Side-chain changes in a minibinder against a tRNA adenosine deaminase

A binder at this site had to cover a chemically mixed surface, where nonpolar and aromatic side chains from helices and loops lay among polar and charged groups that are costly to bury without a partner. The target was tRNA(adenine(34)) deaminase from the Bacteroidota/Chlorobiota group, and the binder had 77 residues. All structures and binding outcomes here were computed, and none came from an experiment.

Target sequence: MTDDDVMMHRCEALGREAAAKGEAPVGAVIVQNGIIISEAQEASKSKQDITCHAEIEAIRLATQKLHNRILSDCELYTTHEPCVMCSYVIRFHRIRRVVYKNASEYLGGDTSSMPVLTTGEVPAHWSKPPVVERWDDAGG

Starting binder: MSKKEKLIKKLEKLLKKFEKLIKKSKSKDSESFKAFYQAVLVIKNKVKKNDSEDDDEILEDMIKLVKKAIKKIEKQQ

The binder met the target mainly through its second and third helices. Each variant was made from, and compared with, the best design so far, called the incumbent.

The first variant combined A35L in helix 2 with I58L and K64I in helix 3. Binder A35 had touched target L107, I58 had touched target Y88 and F92, and K64 had rested on target P123. Predicted binding was about the same, and the starting design stayed. The pose shifted: L35 met target I50, L58 kept only Y88, and I64 kept P123. Gains and losses may have balanced.

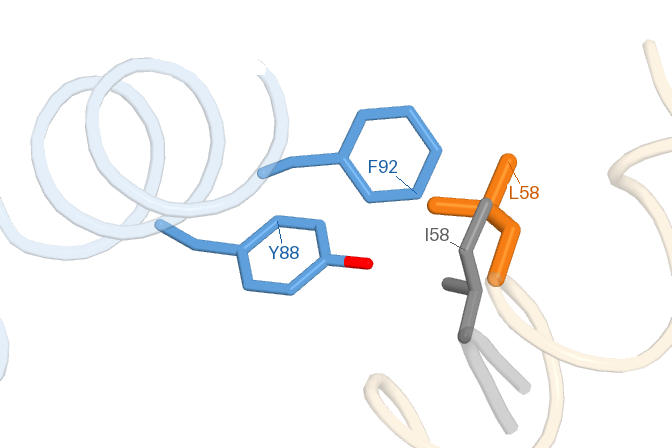
Binder change I58L beside target Y88 and F92, with the old side chain gray, the new one orange and target residues blue. In every panel, a dashed line is a polar contact in that particular model; the text goes by what most predictions agree on, which may be fewer bonds.

The next variant carried V42I, K49R and K68F. In helix 2, V42 had contacted target I50 and M85, while K49 had no steady partner; K68 in helix 3 had touched target E121. This variant was predicted to bind more tightly and became the incumbent. I42 kept the same partners, R49 remained free, and F68 reached target M114 as well as E121. Added nonpolar burial was a plausible cause, though no change was isolated.

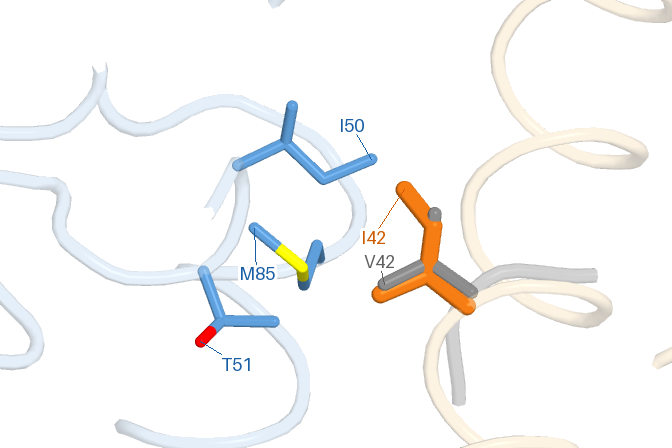
Binder change V42I with target I50, T51 and M85.

K46T, D54M and E57V together removed three charges. K46 in helix 2 had formed a salt bridge with target D49, close to the like charge of target R60. In helix 3, D54 had paired with target R69, and both D54 and E57 had touched target F92. The result was a far poorer predicted binder and was dropped. It could not be placed reliably on the target, perhaps because both salt bridges were removed at once.

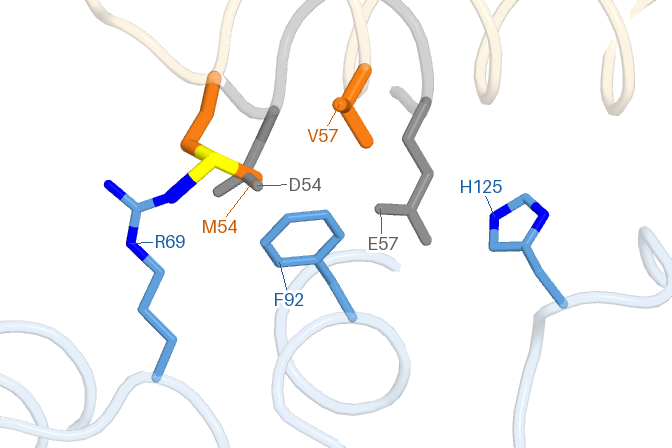
Binder changes D54M and E57V near target R69, F92 and H125.

I42L, I58P and M62K altered residues that had lain against the target: I42 on I50 and M85, I58 on F92, and M62, in helix 3, on Y88. This variant was predicted to bind far more weakly, and the incumbent stood. No dependable complex emerged. Proline probably disturbed helix 3, and lysine may have put a charge into nonpolar packing.

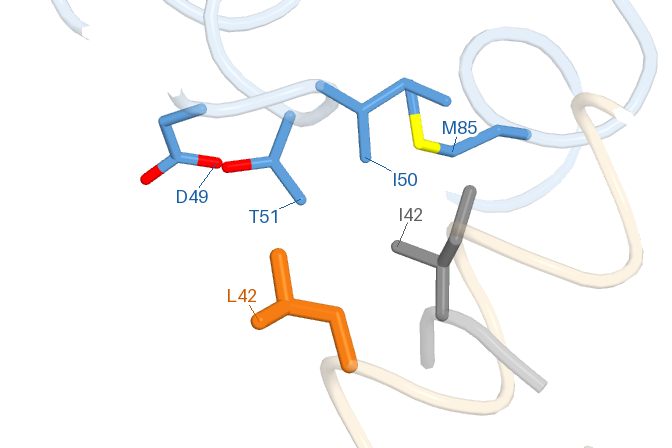
Binder change I42L among target D49, I50, T51 and M85.

K46R, D54V and F68Y changed the binder's salt-bridge partners for target D49 and R69, and the ring lying on target M114 and E121. Predicted binding was essentially unchanged, so the incumbent remained. R46 kept the bridge to D49, V54 touched R69 without a charge pair, and Y68 added a contact with target V116 and a hydrogen bond to E121. The bridge from position 54 thus appeared dispensable, at least in this combination.

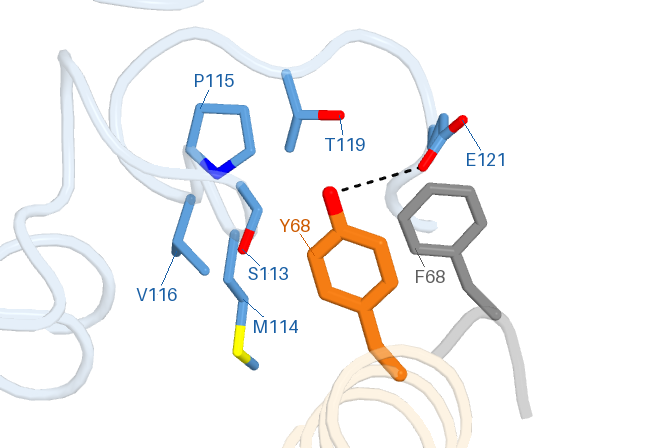
Binder change F68Y with target residues including M114, V116 and E121.

D61Y was paired with F68L. In helix 3, D61 had hydrogen-bonded to target Y88, H125 and W126, while F68 had covered target M114 and E121. The pair gave a much poorer predicted binder and was discarded. With no reliable placement, the cause could only be inferred: a bulky tyrosine was unlikely to reproduce the hydrogen bonds of a compact carboxylate, and losing the ring at 68 may have added to the cost.

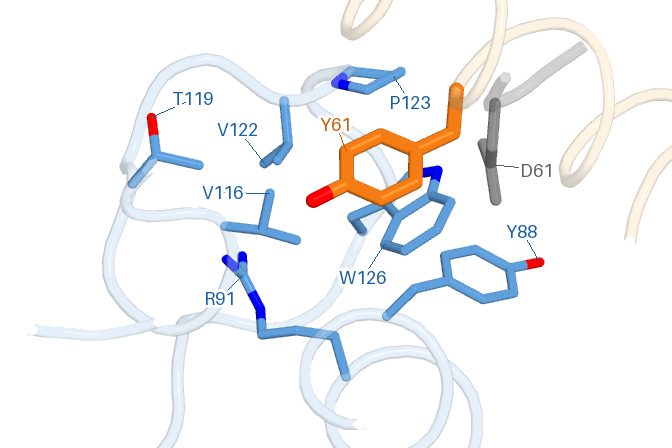
Binder change D61Y with target residues including Y88, P123 and W126.

K72H alone replaced a helix 3 lysine that had hydrogen-bonded to the backbone of target S113. The variant was predicted to bind more weakly and was not kept. H72 still touched and hydrogen-bonded to S113, but binder E31 and S32 lost their contacts with target Y106 as contacts with target L107 appeared. Similar rearrangements had accompanied neutral outcomes, so the contacts did not clearly explain the decline.

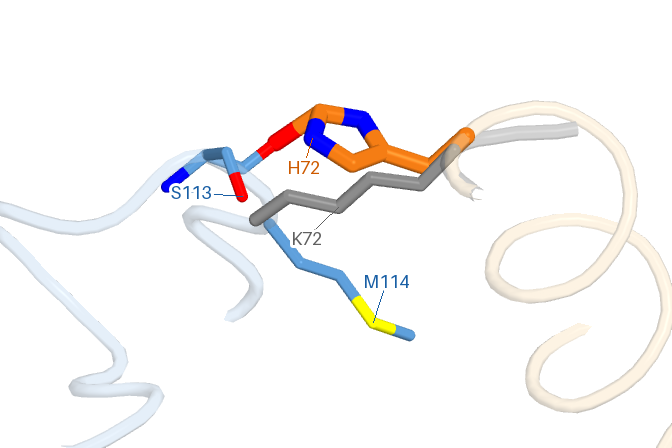
Binder change K72H at target S113 and M114, with the old binder laid onto the new pose.

Another single change, A69L, enlarged a helix 3 alanine that had sat against target M114. It made a far poorer predicted binder, and alanine was retained. No trustworthy pose was found, which suggested that there was too little room here for leucine.

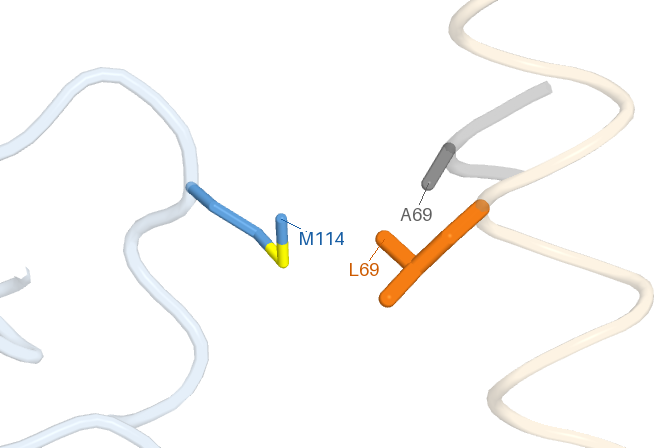
Binder change A69L next to target M114.

D29H and K64V came next. D29, in a binder loop, had hydrogen-bonded to target S113, and K64 had touched target P123. The variant was predicted to bind more tightly, and both changes were carried forward. H29 kept the hydrogen bond, and V64 contacted target V122 as well as P123, although a few contacts elsewhere were lost. Valine may have suited this nonpolar stretch of loop, but isoleucine there had been part of a neutral variant, and H29 could equally have contributed.

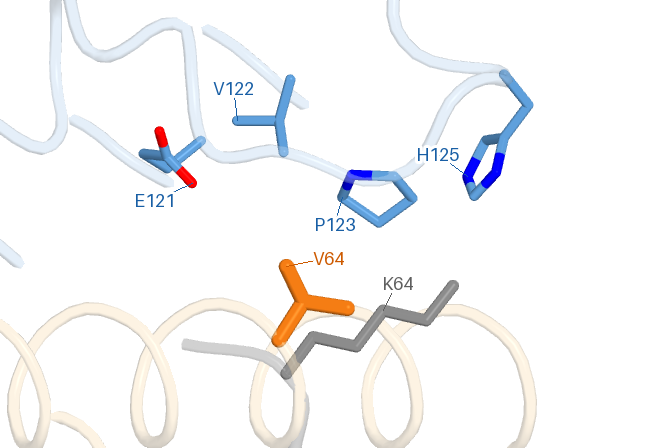
Binder change K64V beside target E121, V122, P123 and H125.

F33I and D61E were made together. F33 in helix 2 had touched target S113 and M114, and D61 had hydrogen-bonded to target Y88 and W126. The variant was predicted to bind much more weakly and was set aside. Its position on the target was uncertain. Glutamate kept the charge but may have overshot its partners, and isoleucine may have filled the ring's space poorly.

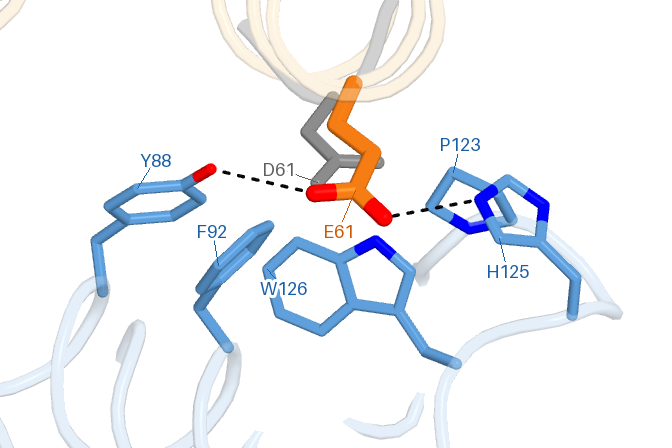
Binder change D61E with target residues including Y88, H125 and W126.

F33Y and L65N changed that same binder ring and a helix 3 leucine that had only grazed several target residues, including Y88, V116 and W126. A far poorer predicted binder resulted, leaving the incumbent in place. No convincing complex was obtained. Both changes added polar groups to largely nonpolar surroundings, where shedding water was probably costly.

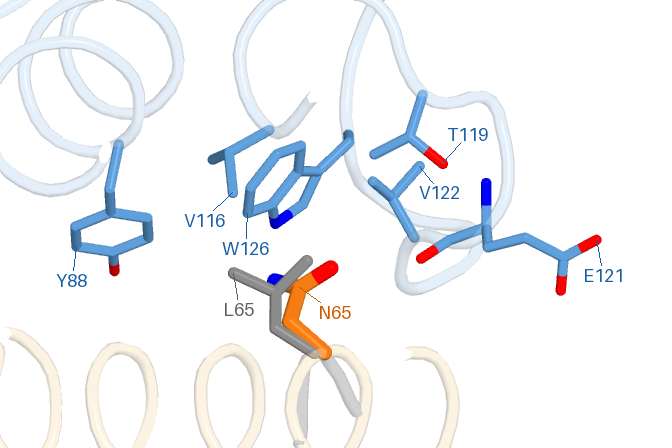
Binder change L65N near target Y88, V116, V122 and W126, with the variant laid onto the earlier design's pose.

E31L alone replaced a glutamate early in helix 2 that had leaned on target Y106. This was a better predicted binder and became the incumbent. L31 touched the same tyrosine, and no other contacts changed. Leucine probably offered the aromatic ring a more suitable surface, with no charge to desolvate.

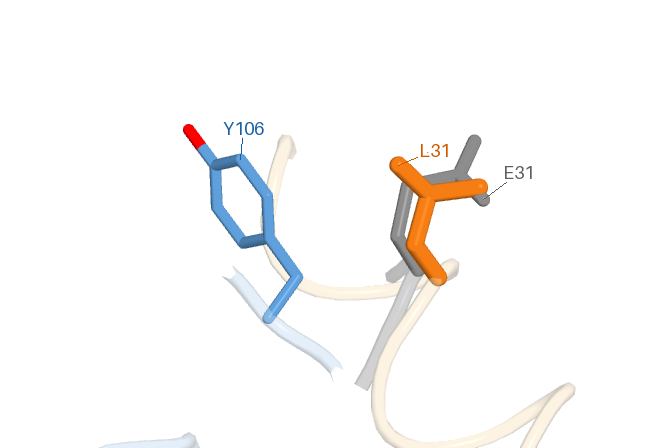
Binder change E31L against target Y106.

I43L, K46A and M62L followed. I43 in helix 2 had only brushed target M85 and Y88, K46 had bonded to target D49 and T51 while lying near target R60, and M62 had touched Y88. Predicted to bind more tightly, this variant replaced the incumbent. L43 settled against M85 and Y88, A46 scarcely reached T51, and L62 had no steady target partner. Closer packing at 43 and relief of repulsion from R60 may have outweighed the lost salt bridge.

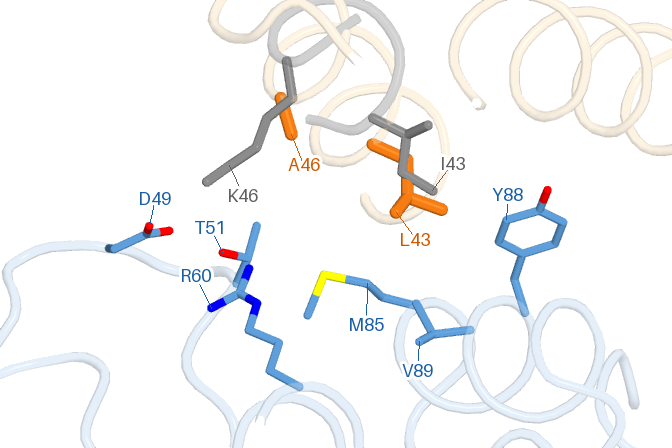
Binder changes I43L and K46A with target residues including D49, R60, M85 and Y88.

S32R, F33H and F36Y all fell in helix 2. S32 had hydrogen-bonded to target S113 and the backbone of target Y106, F33 had touched target M114, and F36 had lain on target V84, M114 and V116. The variant was predicted to bind far more weakly and was rejected. R32 merely grazed Y106, H33 had no steady contact, and Y36 kept only V84 and V116. Loss of the serine's hydrogen bonds and of the packing around M114 was the likely reason.

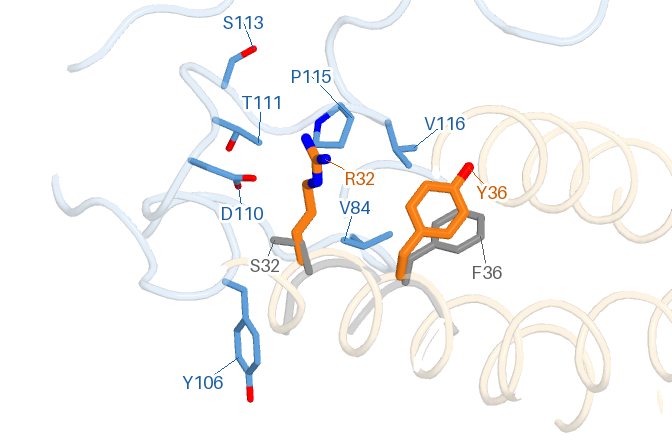
Binder changes S32R and F36Y with target residues including V84, Y106, S113 and V116.

E57K, L65A and F68L altered helix 3. By then E57 had formed a salt bridge with target R69 while touching target F92, L65 had contacted target Y88 and V122, and F68 had touched target E121 and V122. The incumbent stayed, as this was a much poorer predicted binder. No reliable pose emerged. Lysine presumably repelled R69, while the two smaller side chains may have left gaps.

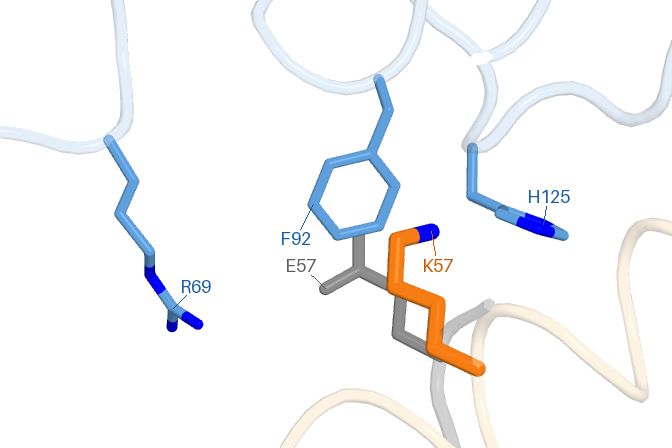
Binder change E57K near target R69, F92 and H125.

S32W, L43M and F68Y replaced the binder serine bonded to target Y106 and S113, the leucine on target M85 and Y88, and the ring on target E121 and V122. The variant was predicted to bind far more weakly and was not adopted. W32 reached target V84, L107, S112 and M114, M43 kept its partners, and Y68 hydrogen-bonded to E121. However, binder H29 lost its bond to S113, F33 lost M114, and F36 lost target V116. Since Y68 had been tolerated earlier, crowding by tryptophan was a plausible but unisolated cause.

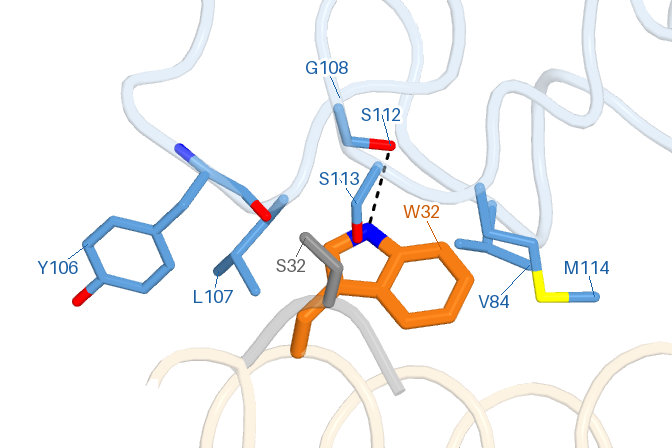
Binder change S32W with target residues including V84, Y106, L107, S112 and M114.

The best design overall carried D29H, E31L, V42I, I43L, K46A, K49R, M62L, K64V and K68F. It was predicted to bind far more tightly than the start, with a confidently modelled interface.

Final binder: MSKKEKLIKKLEKLLKKFEKLIKKSKSKHSLSFKAFYQAVLILKNAVKRNDSEDDDEILEDLIVLVKFAIKKIEKQQ

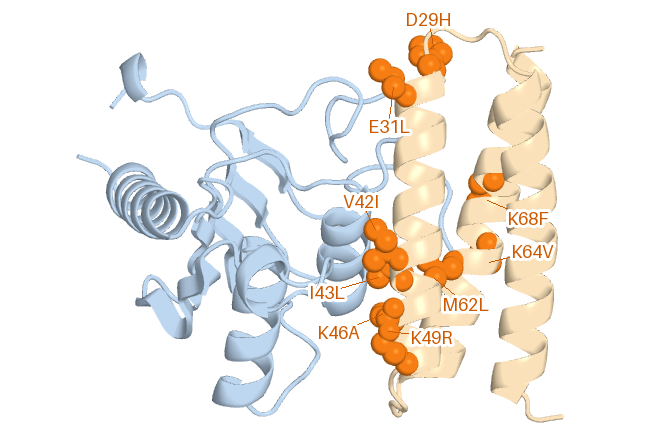
The whole final complex, with the target pale blue, the binder pale orange and side chains that differ from the start as orange spheres.

Overall, the predictions favored a nonpolar face on binder helix 2: L31 on target Y106, F33 and F36 around target M114, and A39, I42 and L43 around target M85. On helix 3 they favored I58 and L65 against target Y88, with V64 and F68 along the target loop from E121 to P123. The favored polar contacts were a small S32 bonding to the target backbone, H29 and K72 at target S113, D61 at target Y88 and W126, and acidic side chains near target R69. The salt bridge from binder position 46 was not required.

Single changes supported leucine over glutamate at binder position 31, alanine over leucine at 69, and lysine over histidine at 72. Less certainly, because the changes came in groups, the predictions disfavored bulk at 32, added polarity at 33, 36 or 65, replacement of D61, a positive charge at 57 or 62, and proline within helix 3.